Mutating a helical minibinder against a rhodanese domain

The target is a rhodanese domain-containing protein from Kiritimatiellota, possibly one domain of it: MTARSTINTGVAVATLALCAQFLYAAEDCSSGVCSLSSAPKASKAHNLNTFEMKAIVDSGKAVILDARSGEYDDGYRIPGAKSLNSESTPEEIAAIIPSKESPVVTYCGNLKCPASAELAKHLKALGYTNVKEYPEGIAGWREAGGDVDKVK

The starting design is a three-helix minibinder of 65 residues: SEGEEEEEERRREFLEFFEMVKKMIIKLIKRGNEKQLRKFWDWMRENYSEEEVEEFRRRLEEELQ

Backbone model:
Amino acid sequence: MTARSTINTGVAVATLALCAQFLYAAEDCSSGVCSLSSAPKASKAHNLNTFEMKAIVDSGKAVILDARSGEYDDGYRIPGAKSLNSESTPEEIAAIIPSKESPVVTYCGNLKCPASAELAKHLKALGYTNVKEYPEGIAGWREAGGDVDKVK
Amino acid sequence: SEGEEEEEERRREFLEFFEMVKKMIIKLIKRGNEKQLRKFWDWMRENYSEEEVEEFRRRLEEELQ
Repeated sequence: MTARSTINTGVAVATLALCAQFLYAAEDCSSGVCSLSSAPKASKAHNLNTFEMKAIVDSGKAVILDARSGEYDDGYRIPGAKSLNSESTPEEIAAIIPSKESPVVTYCGNLKCPASAELAKHLKALGYTNVKEYPEGIAGWREAGGDVDKVK
Repeated sequence: SEGEEEEEERRREFLEFFEMVKKMIIKLIKRGNEKQLRKFWDWMRENYSEEEVEEFRRRLEEELQ
């Protein structure tokens, strides 16, 4: 299974009295190879971080699924997301996901919400082969300043 | 050649990534969200070369001017 490359977690440390603190690169890799040609490494991780999720959302290349249901579904979505959950029928799923190989990302409310993993497991049991999760969910998305759409 | 095509594709993917993520990172900078920025830069260093991280930073500086 080959995934489009995405980006891992990064943080800068701001301990300087001088310039450029907002851009935060804590360490200089002067001892390492300084090559511009490196592409983002393809992630084999089941889970995406927020920055990988942002890139995927903006690319439009993946089916984004909000796994929340009932009162946990507050009517706000990560942009472009559709609603499916672990109780969705194969027919409902096939209406939204074009093929078993389509890139799919599931999410729900936050790190404590099990619905994303349950939906991902459901999809895999039905033969969908390219399913990842965004575990921080819509809460993590909002914390990082991601826009949301109101659908209800 | 294969080497040139791979390097050209990697370059294109890097620039696309910058365009897709820059607004979120700029928003984090303007809000002073040090926790999320630390997570971003640590992750960048794990997955990109030092030159790519520095280029990302330079491009963000240009957007902030």

The binder's first two helices lie across a target surface made of a helix running from Thr50 through Asp58, another from Gly140 to Ala144, and nearby loops bearing Glu136, Gly145 and Asp147. Its second and third helices also touch the target's N-terminal stretch around Leu23. Every structure and binding effect described here is computed, and none is measured. Each trial mutates the parent sequence, the best design so far, and only mutations that improve on it are carried forward.

Trial 1 changes Leu37 to Phe in the second helix and Glu52 to Ala in the third, and the modelled interface deteriorates sharply. The original residues only graze target Phe22 and Ser38, respectively, yet the variant has no reliable pose. Such faint contacts do not explain the loss.

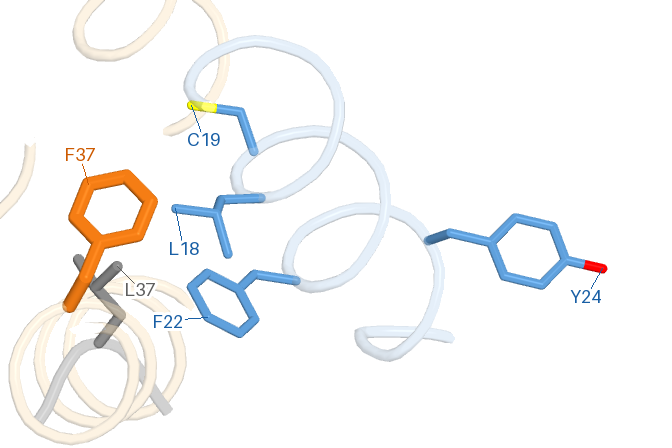
Binder Leu37 to Phe, with the old side chain gray, the new one orange, and target Leu18, Cys19, Phe22 and Tyr24 blue. Here and below, any dashes link polar atoms that lie close in one sampled model; the text counts only contacts that most of the models share.

Trial 2 makes Lys27 to Ser and Leu28 to Lys in the first helix. The modelled interface deteriorates badly, leaving no dependable pose. In the parent, Lys27 hydrogen bonds to the backbone of target Gly145 and forms a salt bridge with Asp147, while Leu28 rests on target Ala144. Serine is probably too short for those bonds, and lysine brings charge to a nonpolar contact.

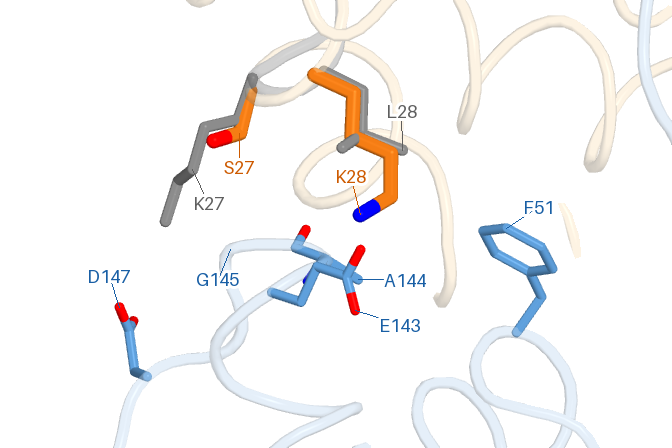
Binder Lys27 to Ser and Leu28 to Lys, near target Ala144, Gly145 and Asp147.

With Glu16 to Ala and Arg45 to Met in trial 3, the modelled interface deteriorates. Position 16 has no lasting contact either way, and Met45 gives up arginine's light touch on target residues 24 to 27. The binder shifts: its Met24 gains target Trp141, but its Trp41 and Arg57 lose contacts with target Leu23, which may be the cost.

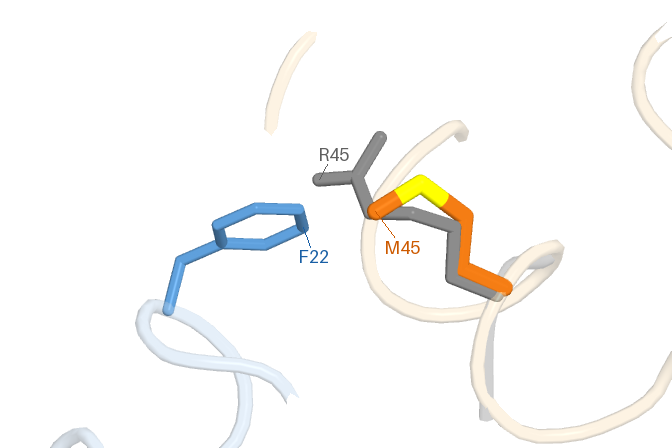
Binder Arg45 to Met, with target Phe22.

Trial 4 pairs Phe17 to Trp with Met20 to Glu, and the modelled interface deteriorates. Both original residues lie against target Ala55, and Met20 also meets Asp58 and Ser59. No pose is predicted with confidence, but a larger ring could crowd the alanine, and glutamate could repel the aspartate.

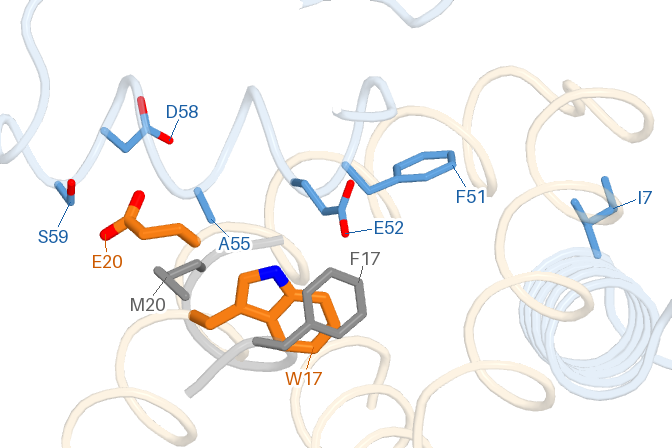
Binder Phe17 to Trp and Met20 to Glu, near target Phe51, Ala55 and Asp58.

In trial 5, Lys39 to Arg, Trp43 to Tyr and Glu50 to Pro together improve the modelled interface, giving a new parent sequence. Arg39 keeps the salt bridge to target Glu136, Tyr43 covers target Asn49, Phe51 and Glu52 as tryptophan did, and position 50 stays clear of the target. The pose moves and binder Trp41 loses its hydrogen bond to target Leu23, so the contacts offer no clear reason for the gain.

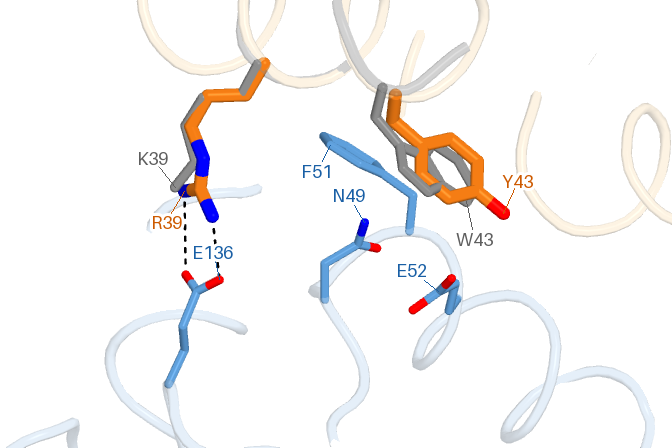
Binder Lys39 to Arg and Trp43 to Tyr, with target Asn49, Phe51, Glu52 and Glu136.

Trial 6 takes Phe40 to Met and Tyr43 to His. The modelled interface deteriorates steeply, and the placement becomes uncertain. Both parent rings of the second helix contact target Phe51, so a flexible chain and a smaller, more polar ring may cover it poorly.

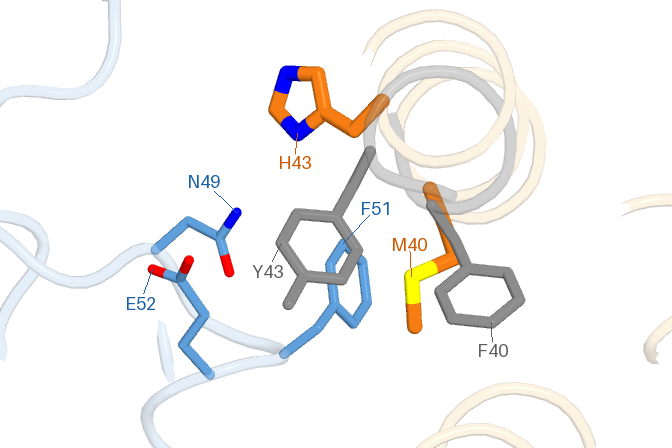
Binder Phe40 to Met and Tyr43 to His, near target Asn49, Phe51 and Glu52.

When trial 7 changes Gln36 to Leu and returns Arg39 to Lys, the modelled interface deteriorates greatly, with no trustworthy pose. Gln36 had rested on target Ala144 and Arg39 had paired with target Glu136. Lysine made that same salt bridge in the starting design, so suspicion falls on leucine near an acidic edge, though it is not tested alone.

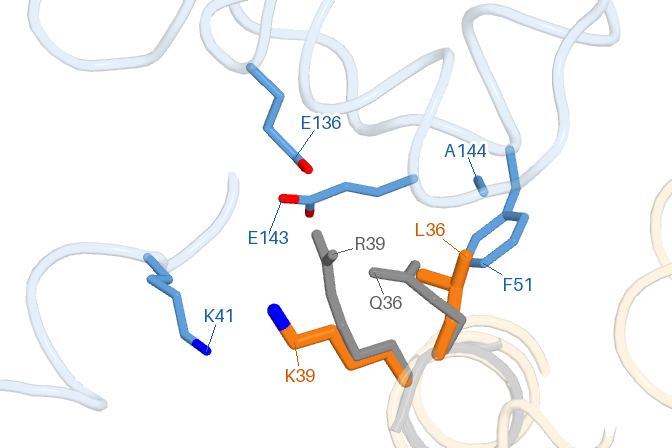
Binder Gln36 to Leu and Arg39 to Lys, near target Glu136, Glu143 and Ala144.

Trial 8 introduces Leu28 to Trp and Gln36 to Tyr, and the modelled interface deteriorates sharply. Both positions face target Ala144, and two large rings may not fit around it together. Without a settled pose, that remains a guess.

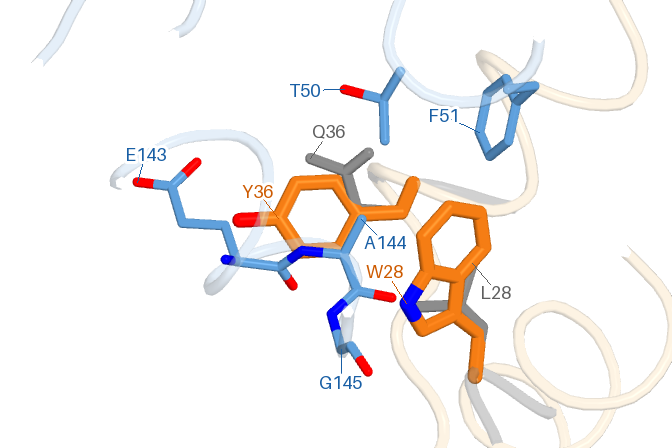
Binder Leu28 to Trp and Gln36 to Tyr, around target Phe51, Glu143 and Ala144.

Met24 to Tyr, Gln36 to Arg and Arg39 to Gln make up trial 9, in which the modelled interface deteriorates severely and no clear pose emerges. Met24 sits among target Thr50, Phe51, Lys54 and Ala144, where a rigid ring may fit less well than a pliable chain. Position 36 also gains a charge beside target Ala144, while position 39 loses the one that paired with target Glu136.

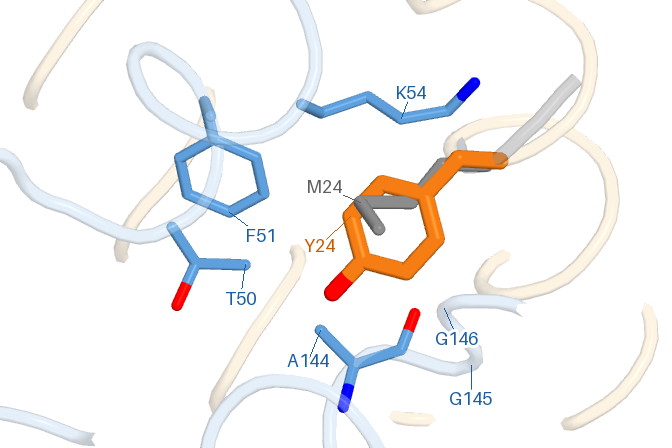
Binder Met24 to Tyr, among target Thr50, Phe51, Lys54 and Ala144.

Trial 10 changes Lys27 to Trp and Arg39 to Ile. The modelled interface deteriorates heavily, and the binder cannot be placed reliably. Neither new residue can form a salt bridge, and losing the links to both target Asp147 and Glu136 is a plausible cause.

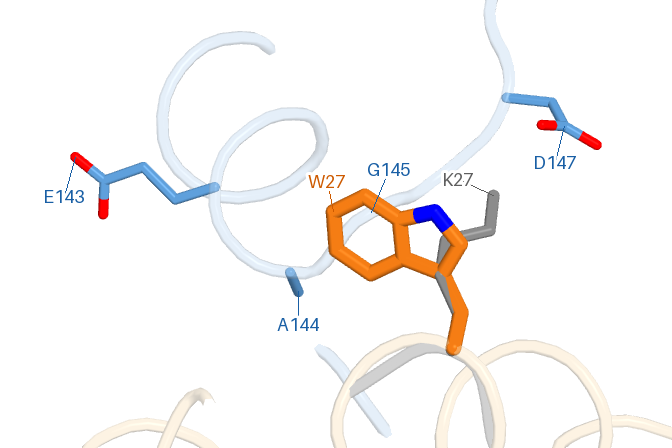
Binder Lys27 to Trp, near target Ala144, Gly145 and Asp147.

Trial 11 shortens Met20 to Ala and Ile25 to Val. The modelled interface improves greatly, and this becomes the parent sequence. Ala20 keeps the backbone hydrogen bond to target Lys54 and the packing on Ala55 and Asp58, giving up Ser59. Val25 no longer reaches target Phe51, but the pose shifts and binder Phe17 now does. Smaller side chains may let the first helix seat better, though their shares cannot be separated.

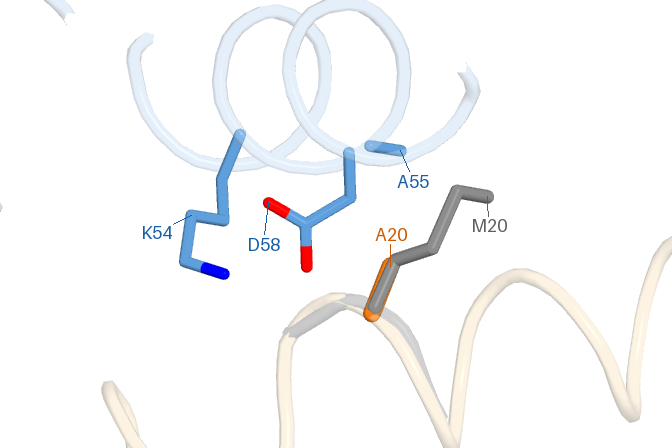
Binder Met20 to Ala, against target Lys54, Ala55 and Asp58.

After Ala20 to Leu and Leu60 to Val in trial 12, the modelled interface deteriorates sharply, with no convincing pose. Leucine restores bulk where alanine lies against target Ala55 and Asp58, and may push the helices apart. Valine could also weaken the third helix's contact with target Leu23.

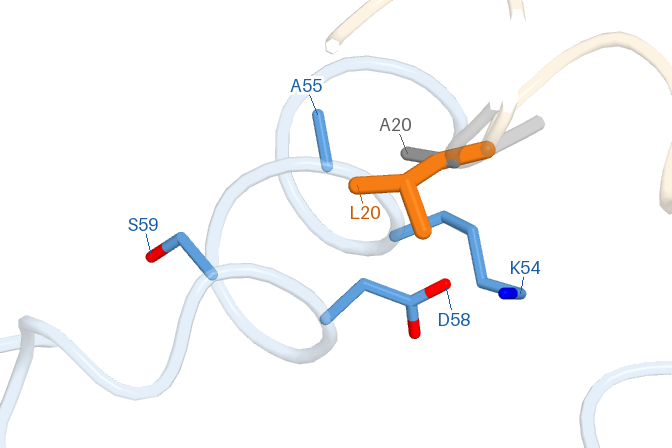
Binder Ala20 to Leu, near target Lys54, Ala55, Asp58 and Ser59.

Trial 13 combines Ala20 to Arg with Lys27 to Asn, and the modelled interface deteriorates by a wide margin. Arg20 touches target Ala55, Asp58 and Ser59, but makes no salt bridge and loses the backbone hydrogen bond to Lys54. Asn27 drops lysine's contacts with target Gly145 and Asp147. The first helix thus appears loosened at two points.

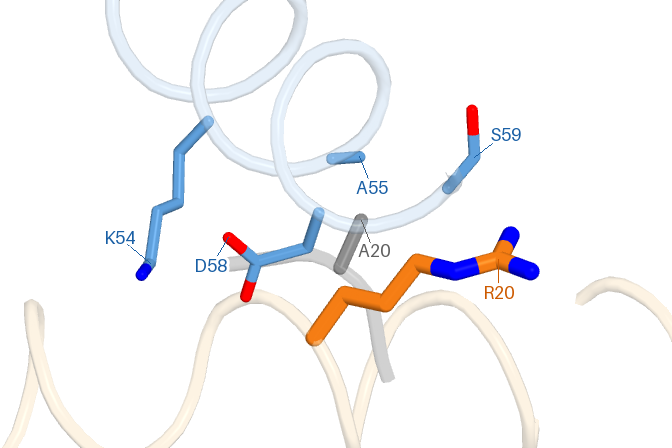
Binder Ala20 to Arg, with target Lys54, Ala55, Asp58 and Ser59.

Under Arg39 to Glu, Val53 to Phe and Arg57 to Met in trial 14, the modelled interface deteriorates. Glu39 replaces the salt bridge to target Glu136 with a likely repulsion. Phe53 gains packing on target Ala20, Leu23 and Tyr24, while Met57 trades arginine's contacts with the last two for target Leu16. The pose shifts, loosening contacts with target Phe22 and Asn49, and the new packing apparently does not compensate.

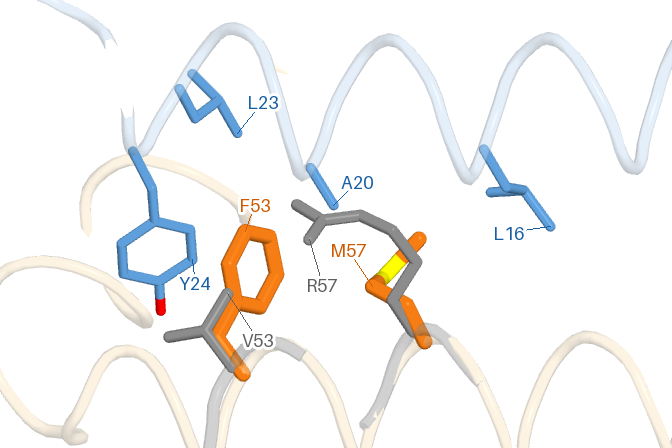
Binder Val53 to Phe and Arg57 to Met, with target Leu16, Ala20, Leu23 and Tyr24.

Trial 15 makes Met24 to Lys and Lys27 to Val. The modelled interface deteriorates drastically, and no firm pose remains. Lys24 would put a positive charge in methionine's largely nonpolar seat beside target Lys54, and valine cannot reproduce the bonds to target Gly145 and Asp147.

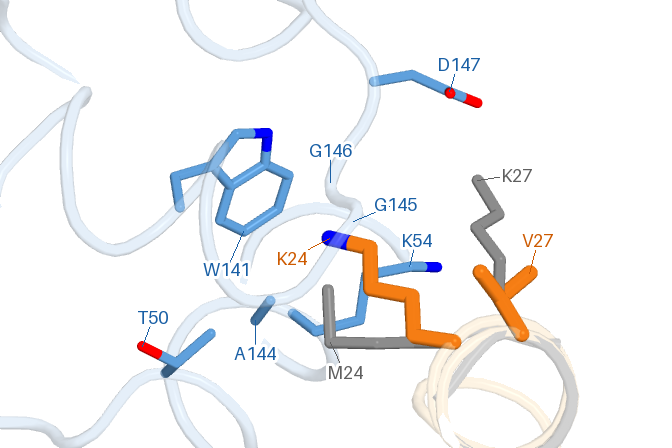
Binder Met24 to Lys and Lys27 to Val, near target Lys54, Ala144, Gly145 and Asp147.

With Val21 to Thr and Gln36 to Tyr in trial 16, the modelled interface improves, and both enter the parent sequence. Thr21 keeps target Lys54 but lets go of Phe51. Where glutamine met only target Ala144, Tyr36 also lies against Phe51 and Glu143 and hydrogen bonds to Glu136. A ring with a polar tip seems well suited to this mixed surface, which suggests that Trp28, or the earlier background, was the trouble in trial 8.

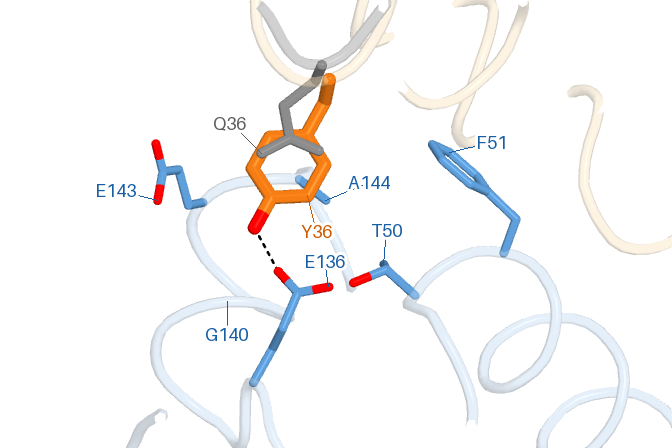
Binder Gln36 to Tyr, among target Phe51, Glu136, Glu143 and Ala144.

Trial 17 changes Leu28 to Ile and Arg31 to Trp, and the modelled interface deteriorates sharply. Ile28 keeps target Phe51 but loses Ala144, while Trp31 brushes target Glu143 instead of Gly145. In the shifted pose, binder Lys27 no longer rests against target Gly145. Leucine's shape may matter here as well as its hydrophobicity, although the tryptophan could also be responsible.

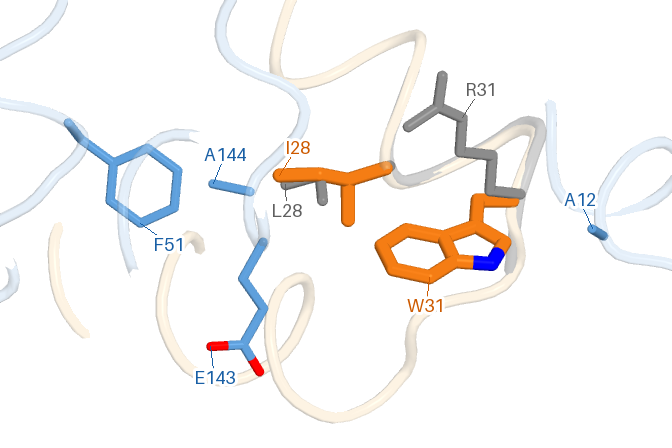
Binder Leu28 to Ile and Arg31 to Trp, with target Phe51, Glu143 and Ala144.

Lys27 to Tyr, Tyr36 to Lys and Arg39 to Lys in trial 18 leave the modelled interface essentially unchanged, so the parent sequence stays. Tyr27 swaps lysine's polar bonds for packing on target Ala144 and Gly145. Lys36 loses target Phe51 but takes over the salt bridge to Glu136, leaving Lys39 without a partner. As the pose shifts, binder Val25 gains target Phe51, while binder Asn33 and Lys35 lose their bonds to target Glu143. These exchanges appear to balance, so the salt bridge from position 27 is not indispensable.

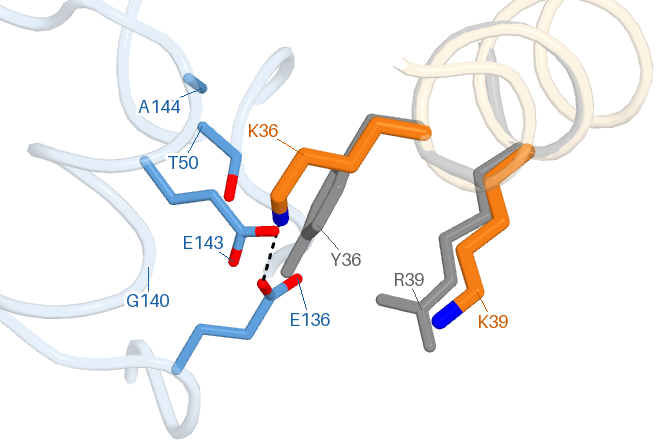
Binder Tyr36 to Lys and Arg39 to Lys, with target Glu136, Glu143 and Ala144.

Trial 19 brings Ala20 to Glu, Met24 to Asp and Leu28 to Lys. The modelled interface deteriorates severely, with no credible pose. All three put charge on the helix face that packs against target Phe51, Ala55 and Ala144, probably at a high cost in lost hydration, and Glu20 would also approach target Asp58.

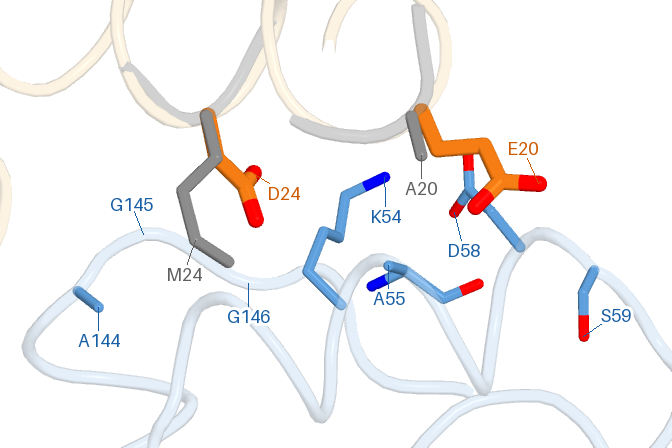
Binder Ala20 to Glu and Met24 to Asp, near target Lys54, Ala55, Asp58 and Ala144.

The best design overall comes from trial 16 and carries the mutations of trials 5, 11 and 16. Its interface is confidently modelled and greatly improved over the start: SEGEEEEEERRREFLEFFEATKKMVIKLIKRGNEKYLRRFWDYMRENYSPEEVEEFRRRLEEELQ

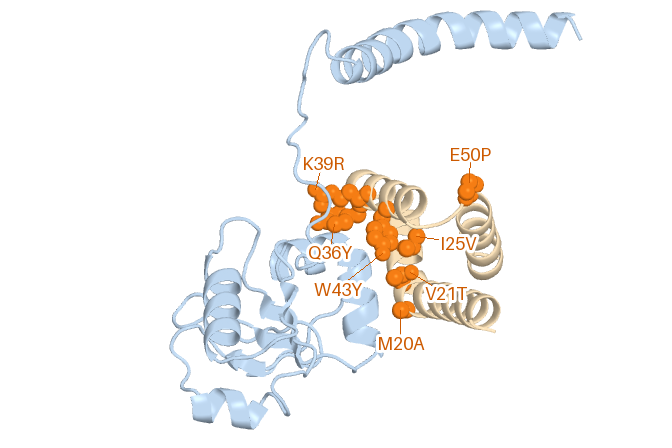
The final complex, with the target pale blue, the binder pale orange and the side chains that differ from the start as orange spheres.

The predictions favor a binder that surrounds target Phe51 and Ala144 with nonpolar side chains, although every trial changes several residues and preferences at single positions are inferences. Binder Phe17, Met24, Leu28 and Phe40 supply this core, with a flexible chain at 24 and leucine's shape at 28. A small residue at 20 suits the close approach to target Lys54, Ala55 and Asp58. Tyrosines suit the border, where binder Tyr36 hydrogen bonds to target Glu136 and binder Tyr43 to target Glu52.

Around the core, the predictions favor basic partners for the target's acids: binder Arg39 for Glu136, Lys35 for Glu143 and Lys27 for Asp147. There is some latitude here, since lysine at 36 can serve target Glu136 in a variant where tyrosine at 27 packs against target Gly145. The changes to avoid are bulk at binder position 20, charge at 20, 24 or 28, large rings at 24 or 28, short side chains at 27, joint loss of the phenyl rings at 40 and 43, and an acid facing target Glu136.